# Mutating a nanobody against a Knr4/Smi1-like domain-containing protein

Target, a Knr4/Smi1-like domain-containing protein: MDLVNHLLHDVKPSLSTHDLQQLNTAWGATKEDVDLLQLAYPHCPTSLISLLEKVDGTYHRDYGNNKIAVYMLGSGDKDIEYPYYLLSIQQMLHSSKEEEDISYLLEEGDDEAVDSQINSEGLLPGTYIHFSDCMNNGGTSRLFIDFNPSHEGVSGQIIRFFHDPDEYKVIANSFDEYLQQLIDNVFAFLKEEEE

Starting nanobody binder, numbered sequentially along the chain: QVQLVETGGGLVQPGGSLRLSCTASGFKFEYYLMNWVRQAPGKGLEWLSLIGALDGLTSYADSVKGRFTISRDNAKNTLYLQMNSLQPDDTAVYFCARFSLPPLLLDLEGLDHWGQGTQVTVSS

Structure prediction before any mutation:
């Protein structure tokens, strides 16, 4: 079972019945949208493409007459966990046109707010994909694939922006590693424990 | 300021070859999808070819497939079109154009900046 099929198989038991029904109405991105993403980001991970070919986003998406909003991703970090939506290709393209300015966090005394693997120039248009959002009361947090890291980083590394206090951290060194972390953590960020 | 400047046009005999260049300035050239488009006398615009970001994939219109080759040199901010086996109906003004970043459409309406064009004339 390939990594994307494994991820989708394992996330389903962690979803409520309602969320699972919503996710089951989703379909994959069009060939046109996949072509756009690959032309703009020639180093786009194959696993991200494979995922989007099955589910073209869960962030307030319309699939025919069905409107869905399903958390299905997370940071894979058991210490700090909010559930995340998957963006569609069109949402990724629209949101990734902006610069992510990190200069305000690089001031003296804020060096823990920005991972040293991240380029000090920030995330520039064309060099990253914004693929996921968290829209809960913890603030607006975002996940990125970064193709222009610092000298200490790795192209394709996964960055989390966490709001309040603001921080940019590398949470995985590849999209596949990130997906594997979600599987290994058994999607605990989606489940509630019963007392 | 965004600028695209085409060079390399001219007069060539049928069956001949030309290489067009387009020098880009004022933007991060390597991250843009780049295109060649032509306009023959009295005709509309015809999209010919594109090349993806960085050293990305290429695509061609059926009318030029196999005869034309698009390429880019990102270090020199330059786009190229190698044109072989030229015929009289290839006579046109050839334009370099870019898509917006990131591209949202892959048609002529998605091209947000154009060069002034270079004339290619194929005549015996």
């Amino acid at each position: 079972m390939d990594l994307v099929n494994h991820l989708l198989h394992d996330v389903k038991p962690s979803l409520s019945t309602h969320d699972l029904q919503q996710l089951n109405t989703a379909w994959g991105a069009t060939k046109e949208d996949v072509d756009l993403l690959q032309l703009a980001y020639p180093h786009c991970p194959t696993s991200l493409i494979s995922l989007l070919e099955k589910v073209d986003g869960t962030y307030h998406r319309d699939y025919g007459n069905n409107k869905i909003a399903v958390y299905m991703l997370g940071s894979g970090d058991k210490d700090i966990e909010y559930p995340y939506y998957l963006l569609s290709i069109q949402q990724m393209l629209h949101s990734s046109k902006e610069e992510e300015d990190i200069s305000y966090l690089l001031e003296e005394g804020d060096d823990e707010a920005v991972d040293s693997q991240i380029n000090s120039e920030g995330l520039l248009p064309g060099t990253y994909i914004h693929f996921s959002d968290c829209m809960n009361n913890g603030g607006t947090s975002r996940l990125f694939i970064d193709f222009n890291p610092s000298h200490e980083g790795v192209s394709g590394q996964i960055i989390r922006f966490f709001h309040d206090p603001d921080e940019y951290k590398v949470i995985a060194n590849s999209f596949d590693e990130y997906l594997q972390q979600l599987i290994d953590n058994v999607f605990a960020f989606l489940k509630e424990e019963e007392e | 300021q965004v600028q695209l400047v085409e060079t390399g046009g001219g007069l060539v005999q049928p069956g001949g070859s030309l290489r067009l260049s387009c020098t880009a300035s004022g933007f991060k050239f390597e991250y843009y999808l780049m295109n060649w488009v032509r306009q023959a006398p009295g005709k509309g615009l015809e999209w010919l070819s594109l090349i993806g970001a960085l050293d990305g994939l290429t695509s061609y219109a059926d009318s030029v497939k196999g005869r034309f080759t698009i390429s880019r040199d990102n270090a020199k901010n330059t786009l190229y079109l190698q044109m072989n086996s030229l015929q009289p109906d290839d006579t046109a003004v050839y334009f370099c154009a870019r898509f917006s970043l990131p591209p949202l459409l892959l048609d002529l309406e998605g091209l947000d900046h154009w060069g002034q064009g270079t004339q290619v004339t194929v005549s015996s």

Every structure and every effect on binding described here was computed, not measured.

## Trial 1: A53S/P102A

Judged against the starting design, A53S/P102A conferred greatly diminished predicted binding. In CDR2, A53 had formed a backbone-to-backbone hydrogen bond with target L39, while P102 in CDR3 had rested against target L93 and K97. The variant could not be placed reliably on the target. Proline stiffens a loop, so losing it may have loosened CDR3, but this trial could not separate the two mutations.

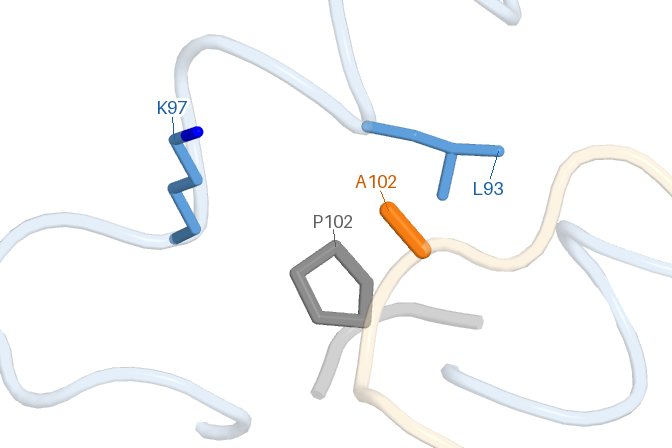
P102A laid onto the earlier design's pose, with the old side chain in gray, the new one in orange and target L93 and K97 in blue. Throughout, dashed lines are the polar contacts of just the one model drawn; some don't hold up in repeat predictions, and the text doesn't count them.

## Trial 2: L57F/P103W

The L57F/P103W variant was predicted to be far less able to bind. Binder L57 in CDR2 had only grazed target L39, whereas P103 in CDR3 had sat against L36 and A40 on a target helix. No dependable binding mode emerged. Both replacements were large aromatics and may have crowded that helix, and the starting sequence remained the working design.

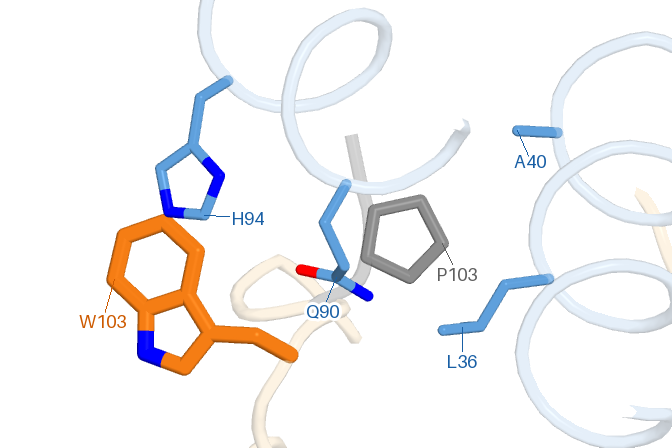
P103W superimposed on the earlier pose, with target L36, A40, Q90 and H94.

## Trial 3: L33G

L33G gave what was expected to be a better binder than the working design. This CDR1 leucine had contacted target L39, and the glycine made no lasting contact. Binder L50 also lost its contact with that target residue, but F99 and P103 closed onto it, and binder L106 reached target E32. Removing the side chain plausibly made room for CDR3 to settle against the helix. L33G was carried forward.

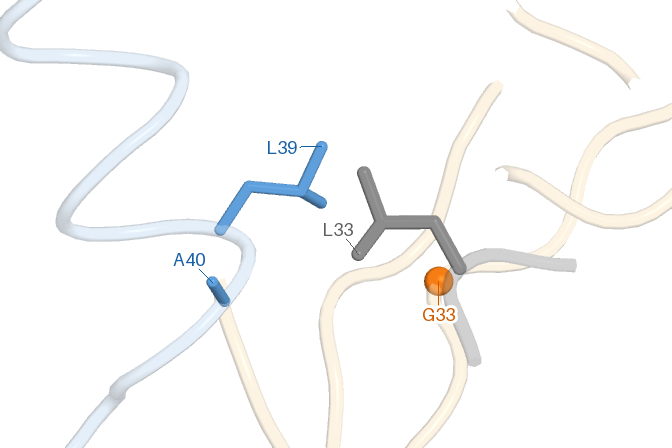
L33G beside target L39 and A40.

## Trial 4: L101Y/P103L

In the predictions, L101Y/P103L looked like a much worse binder than the working design. Binder L101 in CDR3 had lain against the target loop at P125 and G126, and binder P103 against target L36, L39 and A40. The variant's placement was too uncertain to assign contacts. Both side chains grew and a proline ring was lost, so crowding or a changed loop shape could have been responsible.

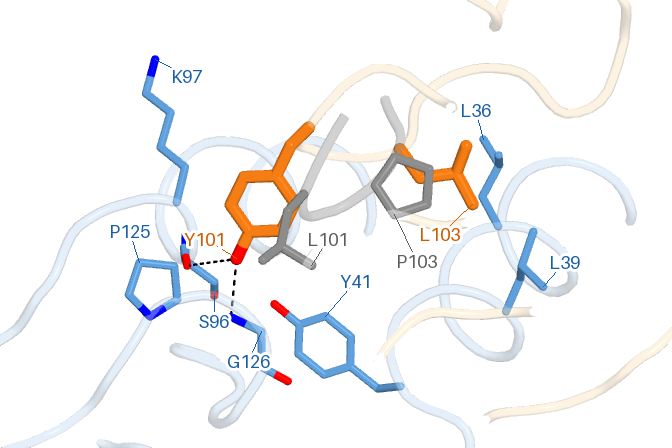
L101Y/P103L with target L36, L39, Y41, K97, P125 and G126.

## Trial 5: P103M

Compared with the working design, P103M sharply reduced predicted binding. The proline's contacts with target L36, L39 and A40 gave way to a complex that could not be modelled with confidence. Because this mutation came alone, it showed that hydrophobicity was not enough at this position. Methionine is long and flexible, and the site probably suited proline's compact ring and constrained backbone.

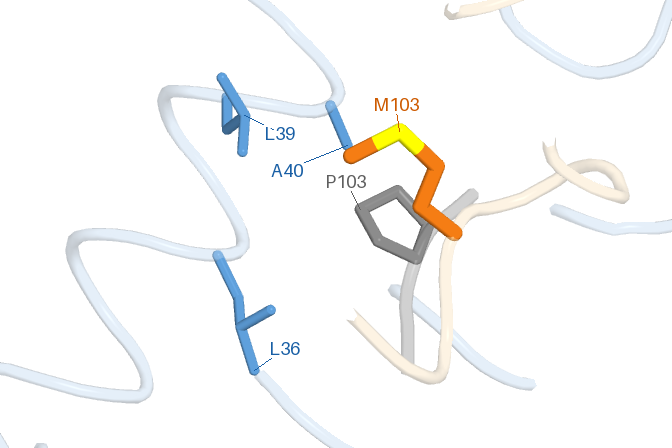
P103M next to target L36, L39 and A40.

## Trial 6: Y31G/S100F

Y31G/S100F was expected to leave the nanobody much less able to bind. Y31 in CDR1 had leaned on target T127, while S100 in CDR3 had no consistent partner on the target. The variant had no convincing bound arrangement. Glycine removed an aromatic contact surface and phenylalanine added bulk within CDR3, and either change might explain the loss.

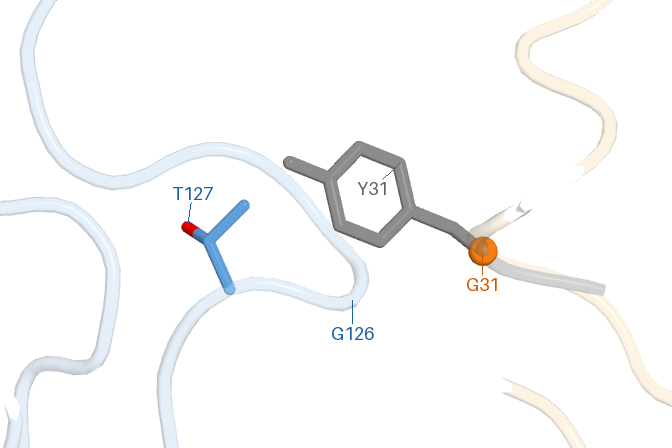
Y31G overlaid on the earlier pose, near target G126 and T127.

## Trial 7: L101Y/P102W

With L101Y/P102W, the nanobody was predicted to be a far poorer binder than the working design. Binder L101 had met target P125 and G126, and binder P102 had met target L93 and K97. No trustworthy contacts could be read from the variant. Adjacent aromatics may have been too large for the space between the target's loop and helix, and a proline was again missing.

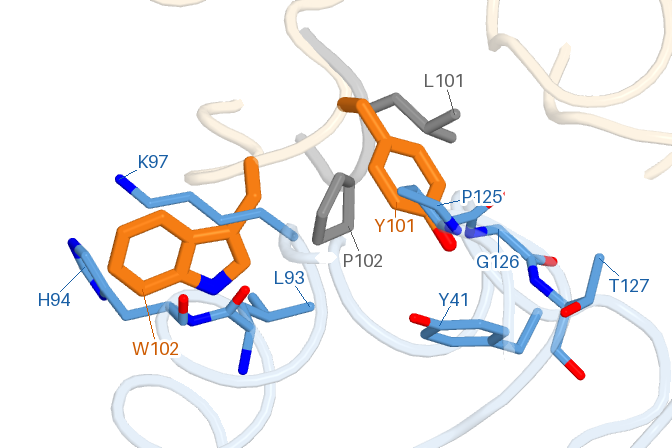
L101Y/P102W laid onto the earlier pose, with target Y41, L93, K97, P125 and G126.

## Trial 8: G52I/L106I

As modelled, G52I/L106I looked like a much weaker binder than the working design. G52 in CDR2 had been just within reach of target L39, and L106 in CDR3 had contacted target E32 and L36. The variant's position on the target was unresolved. Isoleucine branches close to the backbone, which could have been awkward both in a space left by glycine and in one fitted to leucine.

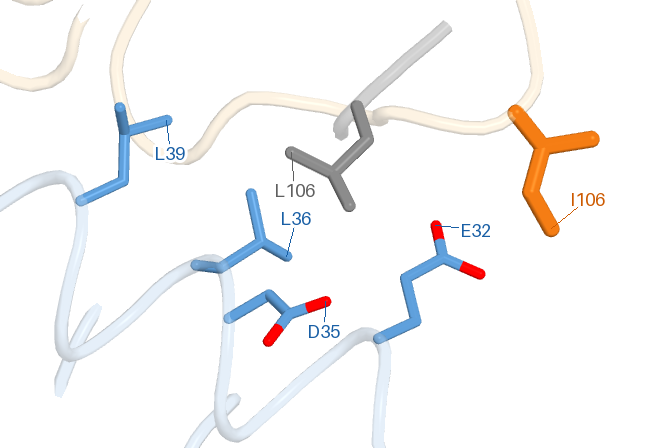
L106I superimposed on the earlier pose, with target E32, D35, L36 and L39.

## Trial 9: L57P/L101A

Judged against the working design, L57P/L101A conferred improved predicted binding. Binder L57 had merely brushed target Q38, whereas P57 packed against target L39. Binder A101 gave up the leucine's packing on target P125 and G126, touching them and target S96 and K97 only lightly.

Meanwhile, binder P102 added contacts with target Y41 and S96, and binder K28 reached target L124. The smaller alanine may have let its neighbour seat more fully, and the new proline may have steadied CDR2. Neither could be credited alone, and both joined L33G in the working design.

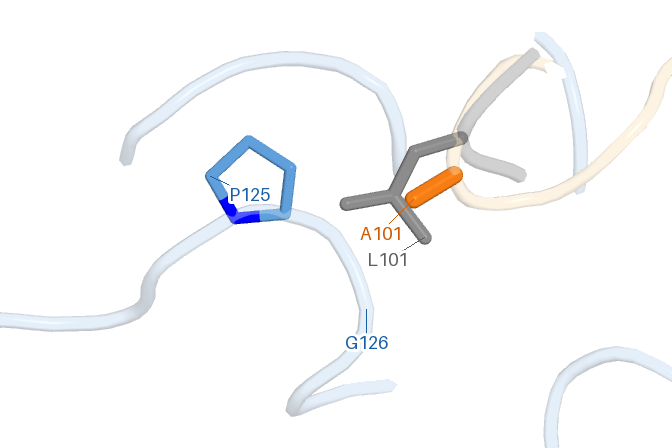
L101A beside target P125 and G126.

## Trial 10: P102V/L106R

The P102V/L106R variant was computed to be far less able to bind. Binder P102 had been nestled among target Y41, L93, S96 and K97, and binder L106 had lain on target L36. No reliable complex was obtained. Valine lacks proline's backbone constraint and arginine put a charge where a hydrophobic contact had been, so both were plausible causes.

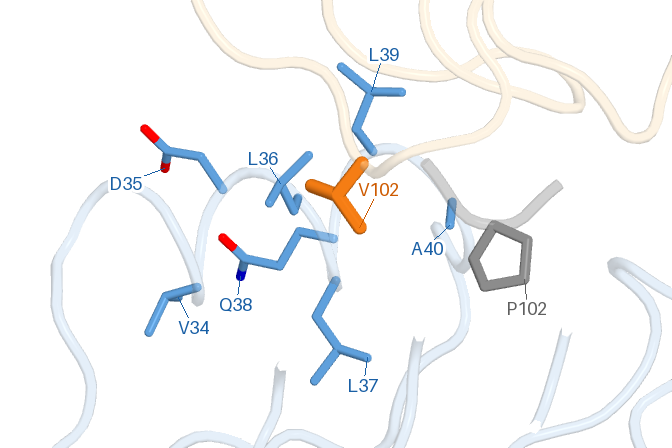
P102V overlaid on the earlier pose, with target residues V34 through A40.

## Trial 11: K28E/L104I

K28E/L104I gave a poorer predicted binder than the working design. K28 in CDR1 had touched target L124, but the shorter, oppositely charged glutamate held no stable contact. In CDR3, I104 kept the leucine's contacts with target H94 and K97 and gained a backbone hydrogen bond to target Q90, but lost target L93. The new bond apparently did not make up for the packing lost at one or both sites.

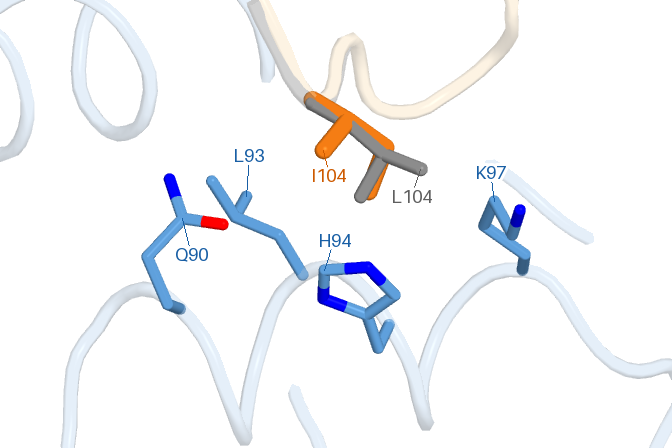
L104I with target Q90, L93, H94 and K97.

## Trial 12: A53S

In the predictions, A53S looked like neither a better nor a worse binder than the working design. The serine preserved the backbone hydrogen bond with target L39 and traded packing on target A40 for a hydrogen bond to that residue's backbone. The exchange seemed roughly even, and alanine was retained. This also pointed to P102A as the likelier cause of the loss in trial 1, although the surrounding sequence had since changed.

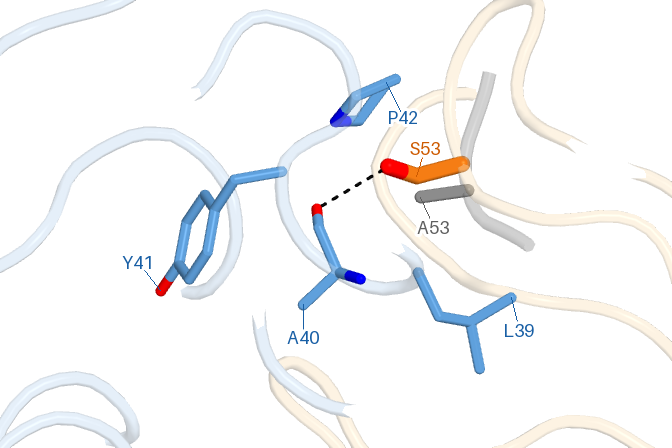
A53S alongside target L39, A40, Y41 and P42.

## Trial 13: L54W/L105M

Relative to the working design, L54W/L105M improved computed binding. In CDR2, W54 kept the leucine's contact with target P42, extended to T127 and hydrogen-bonded to the backbone of G126. Tryptophan offers a broad ring and an NH donor, which seemed suited to bridging these target loops. Binder position 105 in CDR3 only skimmed target L36, before and after.

Binder Y31 shifted its packing from target G126 to L124, which binder K28 released, and formed a hydrogen bond to target N148. Binder D55 gained a hydrogen bond to target H43. The contacts suggested a larger role for L54W, but it was not tested alone. Both mutations were carried forward.

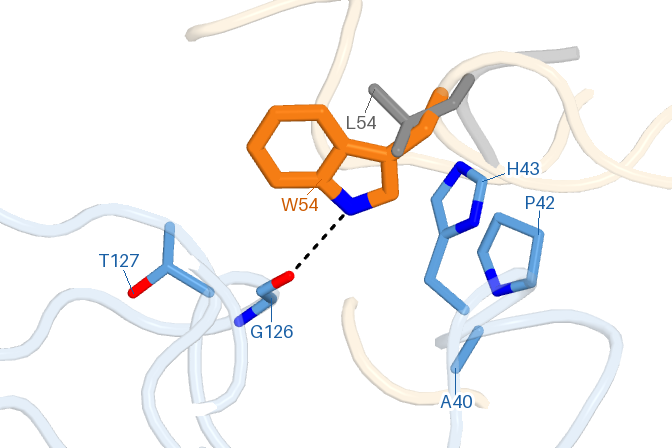
L54W among target A40, P42, H43, G126 and T127.

## Trial 14: G56R

G56R was predicted to leave the nanobody far less able to bind. This CDR2 glycine had made only glancing contact with target P42, and the variant could not be positioned with confidence. So slight a contact did not explain the loss. Glycine may have allowed a backbone turn that arginine strained, or the long, charged side chain may have lacked room.

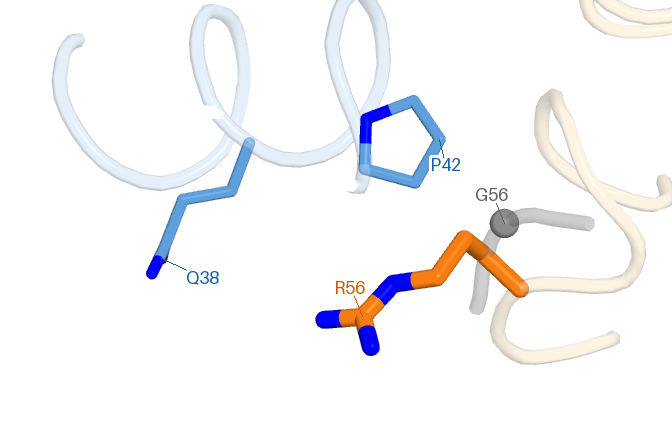
G56R near target Q38 and P42.

## Trial 15: D55N/P102M

With D55N/P102M, the nanobody was expected to be a much poorer binder than the working design. Binder D55 had hydrogen-bonded to target H43, and binder P102 had fitted against target Y41, L93, S96 and K97. The variant yielded no credible binding mode. Asparagine can still form hydrogen bonds, making the lost proline the more likely cause, although removing the aspartate's charge could also have mattered.

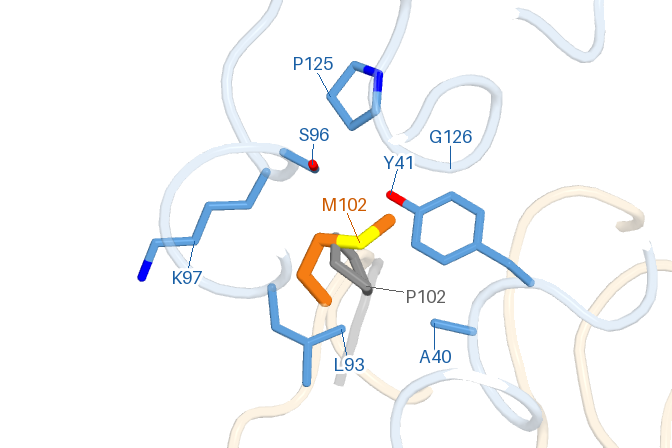
P102M with target Y41, L93, S96, K97 and P125.

## Trial 16: G52Y/P103W

As modelled, G52Y/P103W looked like a far worse binder than the working design. Binder G52 had lightly touched target L39, while binder P103 had covered target L36, L39 and A40. The variant's contacts could not be established. Replacing P103 had been enough for a large loss in trial 5, so this result said little about the tyrosine itself.

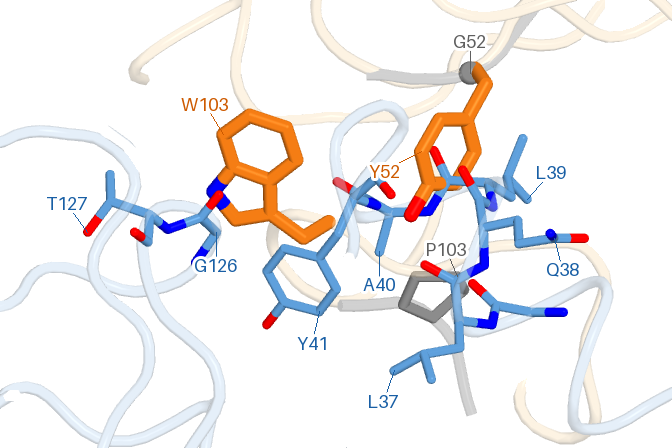
G52Y/P103W laid onto the earlier pose, with target L36 through Y41, G126 and T127.

## Trial 17: M105G

Judged against the working design, M105G conferred diminished predicted binding. Binder M105 had only grazed target L36, and the glycine was similarly marginal against target E32 and L36. The contacts offered no clear explanation, though glycine may have made CDR3 more flexible between L104 and L106. Methionine was retained.

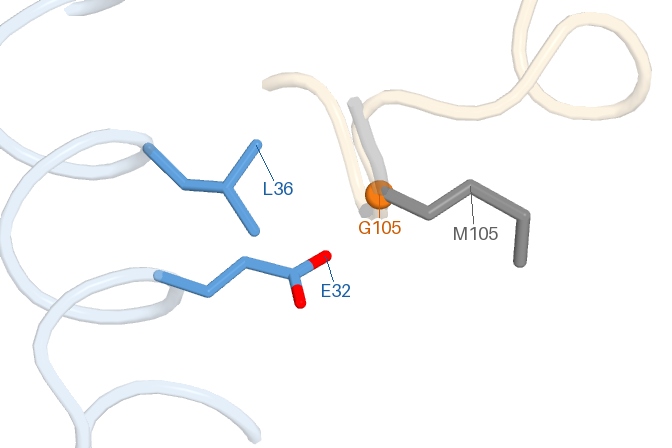
M105G beside target E32 and L36.

## The final design

The best design came from trial 13 and carried L33G/L54W/L57P/L101A/L105M. It was predicted to bind far better than the starting nanobody, and its interface was modelled with confidence.

Final sequence: QVQLVETGGGLVQPGGSLRLSCTASGFKFEYYGMNWVRQAPGKGLEWLSLIGAWDGPTSYADSVKGRFTISRDNAKNTLYLQMNSLQPDDTAVYFCARFSAPPLMLDLEGLDHWGQGTQVTVSS

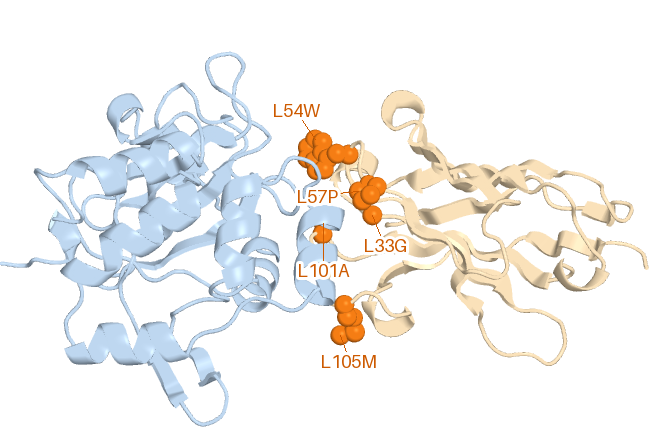
The whole final complex, with the target in pale blue, the binder in pale orange and the side chains that differ from the start as orange spheres.

## What this target wants from a binder

The predictions favored a hydrophobic, proline-stiffened CDR3 against the target's helices. Binder F99, P103 and L106 together covered target L36, L39 and A40. Binder P102 and L104 covered target L93, H94, S96 and K97, with the proline also reaching Y41.

At the target's loops, they favored aromatics that could also form hydrogen bonds: binder Y31 against target L124, T127 and N148, and binder W54 against target P42, G126 and T127. Binder D55 supplied a polar partner for target H43, and either alanine or serine at binder position 53 preserved the backbone bond to target L39. Smaller residues suited some supporting positions in the binder, namely glycine at 33 and, tested as a pair, proline at 57 and alanine at 101.

The predictions argued most consistently against replacing binder P102 or P103, although only P103 was changed alone. They also disfavored arginine at 56 and glycine at 105. On the weaker evidence of paired mutations, other binder changes to avoid were adding bulk at 52, 100 or 101, removing the Y31 ring, placing glutamate at 28, and exchanging the leucines at 104 and 106.